# Mutating a minibinder against an NTF2 fold immunity protein

The target is an NTF2 fold immunity protein domain-containing protein from Eubacteriales.

Target sequence: MDKQRIEEEQVEKELLKIITDFYEAYYISDRLKMFSYLDTSFQKNIPLNYFLIHEDFNAELGDLLKVEKIKIEKDDKCAFAECLIRLNQKEKQIVIVLKKDLGGWKIDGKSIFKRKL

Starting binder sequence: SFSPKQEELLREFRAAAKEGFLPRILDLLHDNEKIASSAVYIALTKILIYEIKEGDHSEDVKNNYRALVAVLKKYAARRKKEEEGGGGEENQ

Computed backbone of the complex, before any changes:
């Protein structure tokens, strides 16, 4: 049993939970909770009241159907999650980017709110 | 009135609010959601209102604090209903 594989599986579980919890916050319209999952740079550069109410962040994120595959980069600071979503009655595959900063793993806010679907 | 964990949250939140570092404030809220009673959320709003009025912060930071206050008041109201409804409806 490979210790490196076990550690990678634990990180994958953590990333899966972050993505799932982010979509749950989205489903219940808890924008402050959504914001808390986004990376530190996003949190510092986007005024909170702007994120809470502005239509720029009314992006249709769809329904998360499943997280299919997580690839963690070799430096352990960036990850890519291949996800299946339903958006406008169509199933689509998207990639959610996560990055590790001083507060731990976070969703890359710039990438998730600039995705074209 | 407040448990030791709640007092620690209040102390750490007060320090983070004085520094004006929103990511730390958000982490504190996230990590302590389970112990945040309605009264805790109200106490957190009072800390932020003090920093808006008396703190040495930029207008951008103060605007973030005003937005936080509004949301934390909603969290307090939601938690208060949970505290009253969960404990008060069972009949013997």
């Amino acid at each position: 049993m490979d210790k490196q594989r076990i550690e990678e599986e634990q990180v994958e579980k953590e990333l899966l939970k972050i993505i799932t919890d982010f979509y749950e916050a989205y489903y219940i319209s808890d924008r402050l909770k959504m914001f808390s999952y986004l990376d530190t740079s996003f949190q510092k550069n986007i005024p909170l009241n702007y994120f809470l109410i502005h239509e720029d962040f009314n992006a249709e994120l769809g329904d998360l159907l499943k997280v299919e595959k997580i690839k963690i980069e070799k430096d352990d600071k960036c990850a890519f999650a291949e996800c299946l979503i339903r958006l406008n009655q169509k199933e689509k595959q998207i990639v959610i980017v996560l990055k590790k900063d001083l507060g731990g793993w976070k969703i890359d806010g710039k990438s998730i709110f600039k995705r074209k679907l | 009135s407040f448990s030791p964990k709640q007092e620690e949250l209040l102390r750490e939140f007060r320090a983070a609010a004085k520094e004006g570092f929103l990511p730390r404030i958000l982490d504190l809220l996230h990590d302590n959601e389970k112990i945040a009673s309605s009264a805790v959320y109200i106490a957190l709003t009072k800390i932020l209102i003090y920093e808006i009025k008396e703190g040495d912060h930029s207008e951008d930071v103060k605007n973030n604090y005003r937005a936080l206050v509004a949301v934390l008041k909603k969290y307090a109201a939601r938690r208060k209903k949970e505290e009253e409804g969960g404990g008060g409806e069972e009949n013997q």

All structures and changes in binding described here are predicted, not measured.

## Leu26 to His, Glu33 to Ser, Ala67 to Gly

Problem: Do these binder mutations favour binding or disfavour it?

Solution: They strongly disfavour predicted binding, so the starting design remains the current lead. No reliable pose emerges. Originally, Leu26 packs against target Leu32, Phe35 and Ser36, Glu33 forms a salt bridge with target Lys33, and Ala67 touches target Leu48 and Asn49. Losing hydrophobic packing or the charge pair could each be costly.

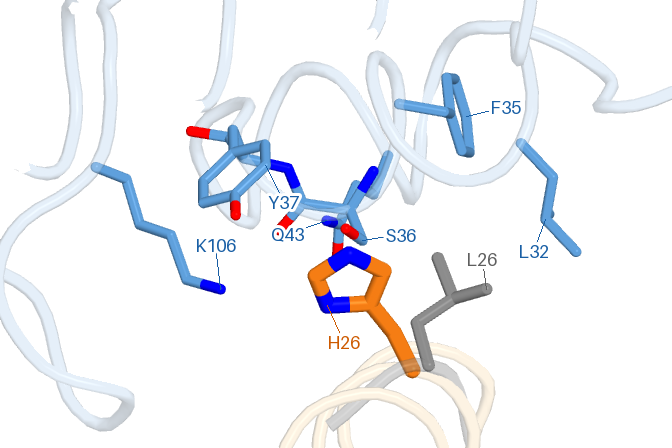
Leu26 to His on the earlier pose, with the old side chain gray, the new one orange, and target residues including Leu32, Phe35 and Ser36 blue. Here and below, any dashes link polar atoms that lie close in one sampled model; the text goes by what most predictions agree on, which may be fewer bonds.

## Pro23 to Glu, His30 to Met, Ala67 to Asn

Problem: How do these substitutions alter the interaction with the target?

Solution: The predicted interaction is greatly diminished, and the binder cannot be placed with confidence. In the current lead, Pro23 rests on target Thr40 and His30 on target Tyr37, both from helix 2. On helix 4, a larger, polar Asn67 may fit poorly against target Leu48.

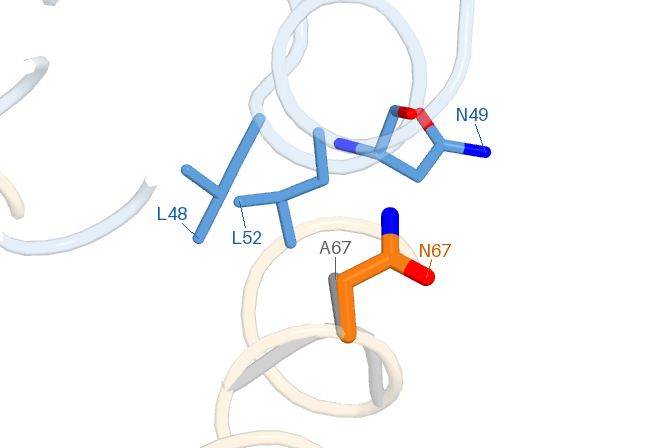
Ala67 to Asn on the earlier pose, beside target Leu48, Asn49 and Leu52.

## Leu22 to Ile, Pro23 to Thr, Ala67 to Asn

Problem: Should I worry that these mutations might wreck binding?

Solution: Yes, binding is predicted to worsen sharply, with no dependable pose. The original Leu22 only grazes target Phe35, Gln43 and Leu48. Both this candidate and the previous one replace Pro23 and introduce Asn67, so either change could be responsible.

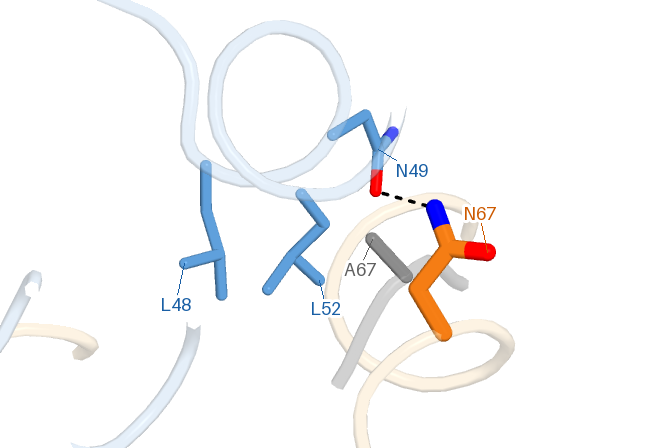
Ala67 to Asn, with target Leu48, Asn49 and Leu52.

## His30 to Leu, Leu68 to Ile, Tyr75 to Arg

Problem: Would this candidate outcompete the current lead for the target?

Solution: Plausibly yes. It is predicted to bind better and becomes the current lead. Leu30 packs against target Lys33 and Ser36 as well as Tyr37. On helix 4, Arg75 forms a salt bridge with target Asp30, replacing tyrosine's hydrogen bond and packing. Ile68 keeps target Leu48 but loses Leu32.

Binder Asn64 also loses its hydrogen bond to the target Leu48 backbone, and Ala67 its contact with target Asn49. The wider packing and new charge pair may outweigh these losses, though no mutation is tested alone.

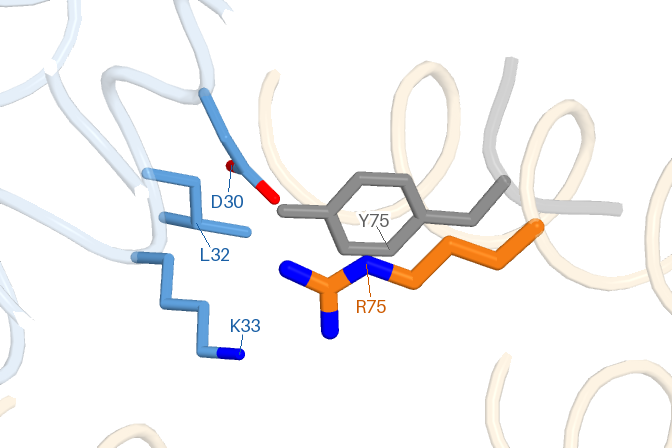
Tyr75 to Arg, with target Asp30, Leu32 and Lys33.

## Leu26 to Ala, Asp27 to Glu

Problem: If these were the only differences from the current lead, would binding remain the same?

Solution: No, it is expected to fall steeply, and the pose becomes uncertain. Alanine probably cannot fill Leu26's place against target Leu32, Phe35 and Ser36. Glu27 keeps the charge, but its extra length may upset the salt bridge Asp27 makes with target Lys106.

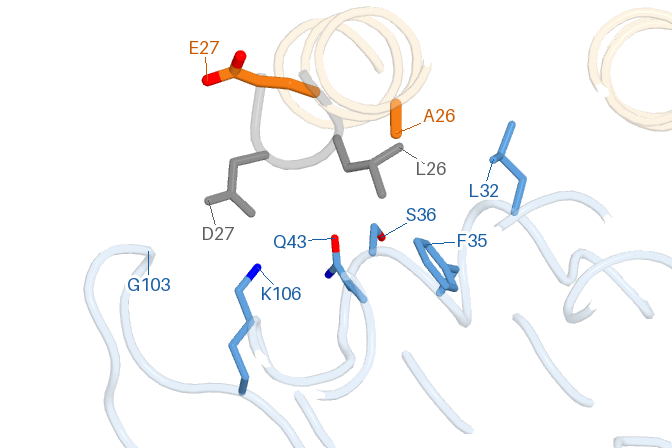
Leu26 to Ala and Asp27 to Glu, with target Leu32, Phe35, Ser36 and Lys106.

## Asp27 to Glu, Glu33 to Asp, Ile68 to Val

Problem: Do these mutations help binding or hinder it?

Solution: They are predicted to hinder it severely. Glu27 loses the bridge to target Lys106 and merely brushes Gly103, while Asp33 still pairs with target Lys33. The smaller Val68 hardly reaches target Leu48. Binder Asn64 and Ala67 regain their lost contacts, apparently without compensating. Preserving a charge does not guarantee preserving its salt bridge.

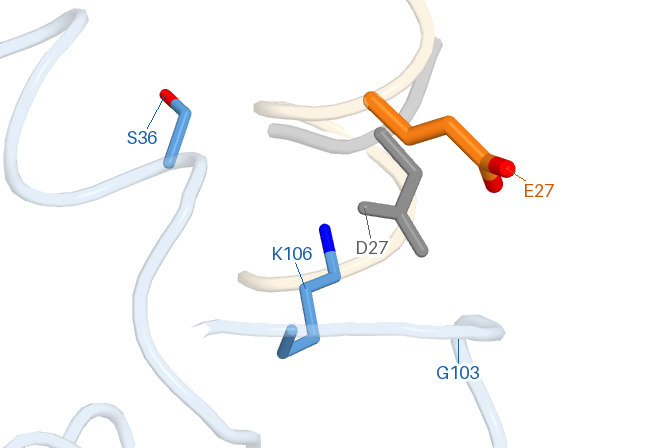
Asp27 to Glu, with target Ser36, Gly103 and Lys106.

## Val71 to Met, Arg75 to Asp

Problem: What do these substitutions do to the interaction?

Solution: They weaken it greatly in the prediction. Met71 packs on target Leu32 as valine does, but Asp75 makes no lasting contact. Replacing the salt bridge to target Asp30 with a like charge is the likelier cause.

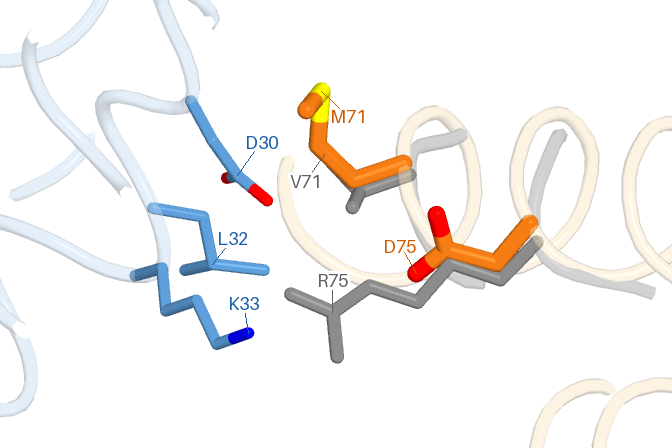
Val71 to Met and Arg75 to Asp, with target Asp30, Leu32 and Lys33.

## Leu30 to Arg, Glu90 to Pro

Problem: Is there reason to fear that this pair will spoil binding?

Solution: No, predicted binding improves, and this candidate becomes the current lead. Arg30 keeps the packing on target Lys33, Ser36 and Tyr37 and adds hydrogen bonds to Ser36's side chain and backbone, despite lying near the positive target Lys106. Binder Pro23 gains target Gln43, and the Asn64 hydrogen bond and Ala67 contact with target Asn49 return.

Loop position 90 has no stable target contact before or after. Arginine's long stem and polar tip therefore seem the likelier explanation, although Pro90 may contribute.

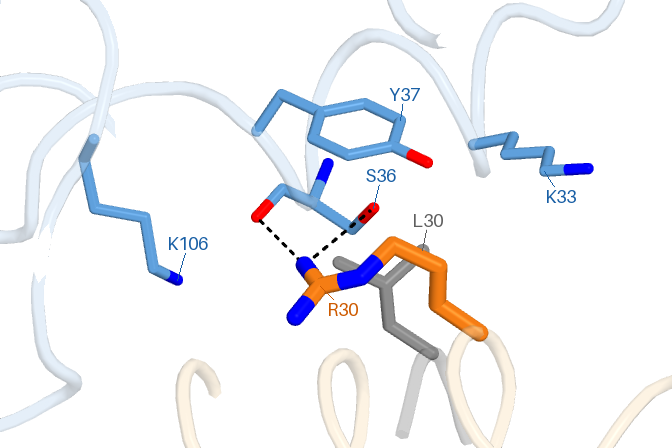
Leu30 to Arg, with target Lys33, Ser36, Tyr37 and Lys106.

## Leu22 to Gln, Arg30 to Ser, Val71 to Trp

Problem: Would this candidate beat the current lead to the target?

Solution: No, it is predicted to lose badly and has no trustworthy pose. Serine probably lacks arginine's reach, tryptophan may crowd target Leu32, and Gln22 puts a polar group where leucine skims target Phe35 and Gln43.

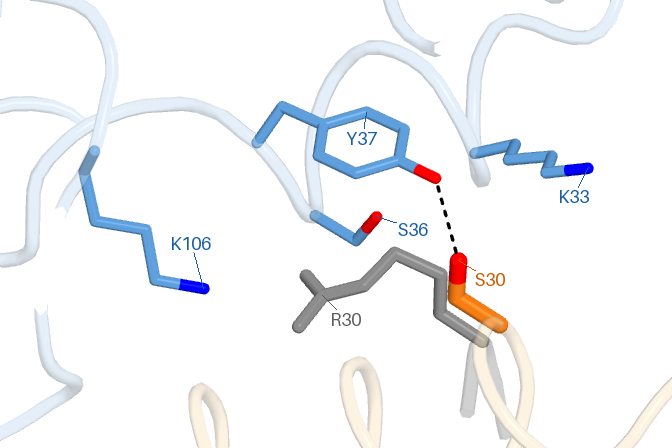
Arg30 to Ser, with target Lys33, Ser36, Tyr37 and Lys106.

## Arg30 to Trp, Asn64 to Phe, Ala67 to Val

Problem: With only these changes, would binding hold steady?

Solution: No, predicted binding drops sharply, leaving no convincing pose. Phe64 cannot reproduce asparagine's hydrogen bond to the target Leu48 backbone, and Trp30 is unlikely to match arginine's bonds to target Ser36. Val67 adds bulk at a possibly snug site.

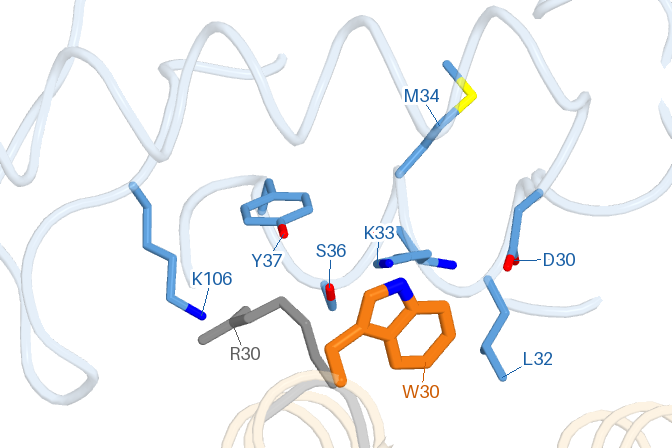
Arg30 to Trp on the earlier pose, near target Lys33, Ser36 and Tyr37.

## Phe21 to Asp, Arg75 to Tyr

Problem: Does this pair favour binding or disfavour it?

Solution: Neither, the prediction suggests, and the current lead stays. Tyr75 trades the salt bridge for a hydrogen bond to target Asp30 and packing on Asp30 and Leu32, seemingly a fair exchange. In a binder loop, Asp21 loses phenylalanine's faint contact with target Leu102. Target Gln43 now meets binder Leu26 instead of Pro23, and Arg30 drops its bond to the target Ser36 side chain.

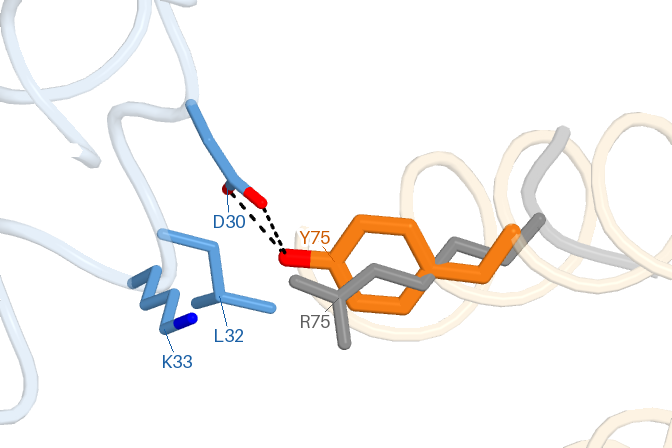
Arg75 to Tyr, with target Asp30, Leu32 and Lys33.

## Arg30 to His, Ala67 to Glu, Val71 to Ile

Problem: How does the interaction respond to these substitutions?

Solution: It is predicted to weaken greatly, and no clear pose is found. His30 may forfeit arginine's hydrogen bonds, but the starting design docks with histidine there. Charged Glu67 beside target Leu48 is more suspect, though the larger Ile71 against target Leu32 could also matter.

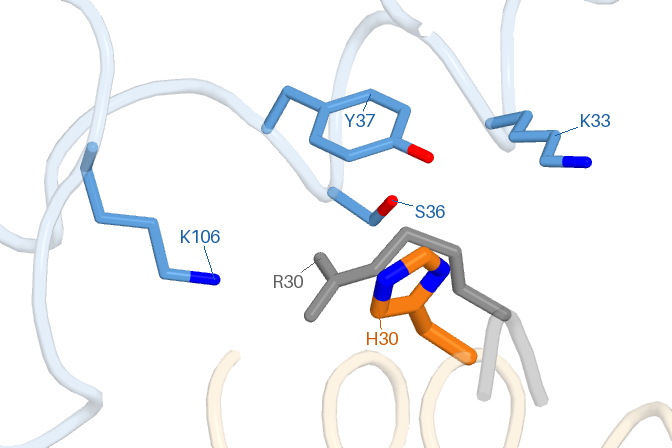
Arg30 to His, with target Lys33, Ser36, Tyr37 and Lys106.

## Leu26 to Phe, Ala67 to Pro

Problem: Should I be concerned about binding with this pair?

Solution: Yes, predicted binding is far worse. Phe26 keeps leucine's contacts and adds target Gln43 and Leu48, while Pro67 keeps alanine's. However, binder Glu33 nears the like-charged target Asp30, Pro23 loses target Gln43, and Arg30 loses its bond to the target Ser36 side chain. Proline may also strain helix 4.

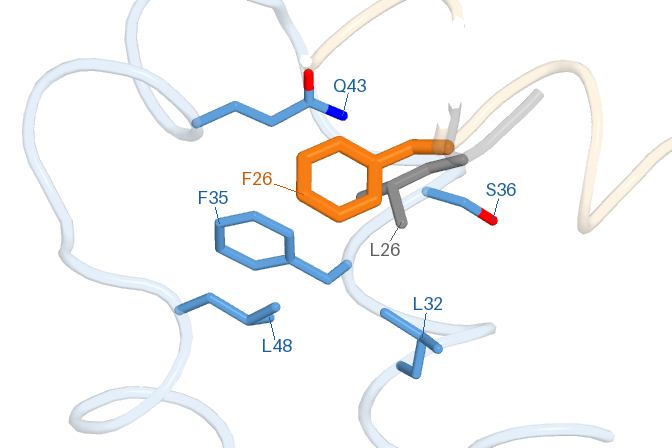
Leu26 to Phe, with target Leu32, Phe35, Ser36, Gln43 and Leu48.

## Pro4 to Glu, Glu12 to Gln

Problem: Would this candidate outcompete the current lead?

Solution: Probably not. They look evenly matched in the prediction, so neither mutation is kept. Both positions lie on binder helix 1 and make no persistent target contact before or after.

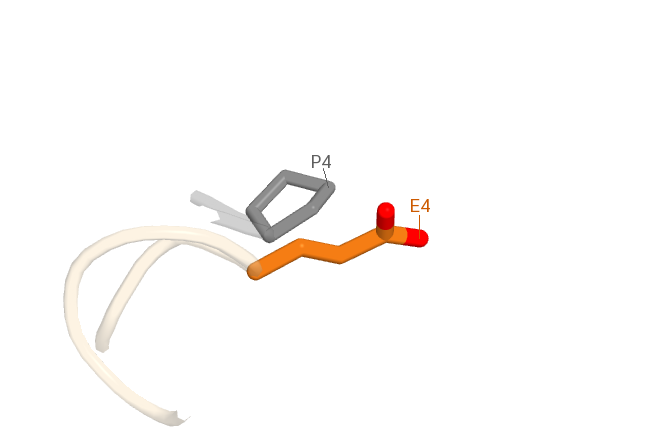
Pro4 to Glu, with no target residue close enough to draw.

## Phe21 to Glu, Asp27 to Glu, Arg30 to Ser

Problem: Would binding be unchanged if only these residues differed?

Solution: No, a large decrease is predicted, with no credible pose. An acidic residue at 21 appeared tolerable earlier, which points toward helix 2. There, Glu27 endangers the bridge to target Lys106, and Ser30 the contacts around target Ser36.

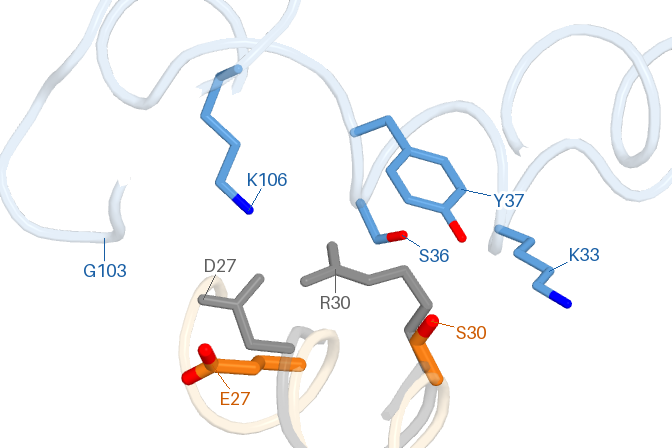
Arg30 to Ser and Asp27 to Glu, with target Lys33, Ser36, Tyr37 and Lys106.

## Leu29 to Pro, Asn64 to Ser

Problem: Do these mutations strengthen binding or weaken it?

Solution: They weaken predicted binding greatly, and the pose is unresolved. Leu29 has only slight contact with target Leu32, but proline lacks a backbone NH and may disrupt helix 2. Ser64 may be too short to reach the target Leu48 backbone.

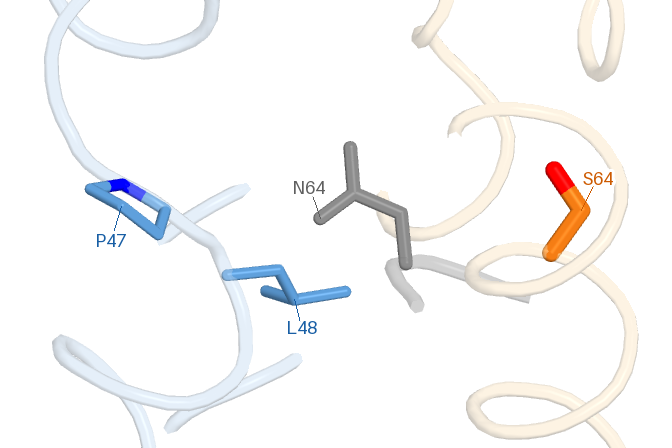
Asn64 to Ser on the earlier pose, beside target Pro47 and Leu48.

## What this target wants from a binder

The best design carries His30 to Arg, Leu68 to Ile, Tyr75 to Arg and Glu90 to Pro. It is predicted to bind far better than the starting design, with a confidently modelled interface.

Final binder sequence: SFSPKQEELLREFRAAAKEGFLPRILDLLRDNEKIASSAVYIALTKILIYEIKEGDHSEDVKNNYRAIVAVLKKRAARRKKEEEGGGGEPNQ

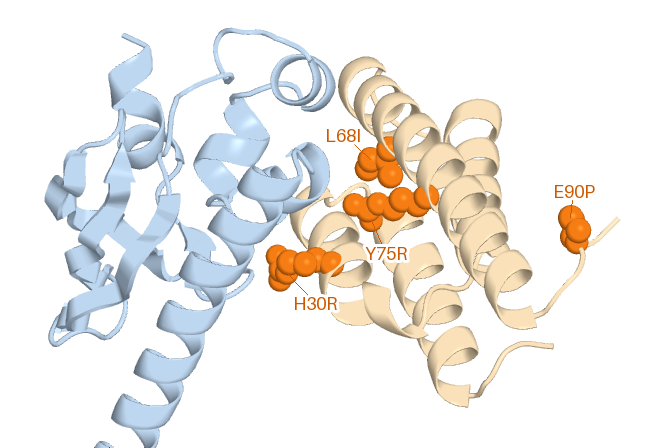
The final complex, with the target pale blue, the binder pale orange and side chains that differ from the start as orange spheres.

Because mutations come in groups, preferences at individual positions are inferences. On binder helix 2, the predictions favour Pro23 against target Gln43 and a medium-sized hydrophobic Leu26 against target Leu32, Phe35 and Ser36. They also favour Arg30 packing and hydrogen bonding at target Ser36, flanked by Asp27 and Glu33 pairing with target Lys106 and Lys33.

On helix 4, they favour Asn64 bonding to the target Leu48 backbone, a small Ala67 and an aliphatic Ile68 against that leucine, and Val71 on target Leu32. At 75, either arginine or tyrosine can engage target Asp30.

The predictions argue against a negative charge at 75, lengthening Asp27, replacing Leu26 or Ala67, putting serine or tryptophan at 30, and introducing proline within either binding helix.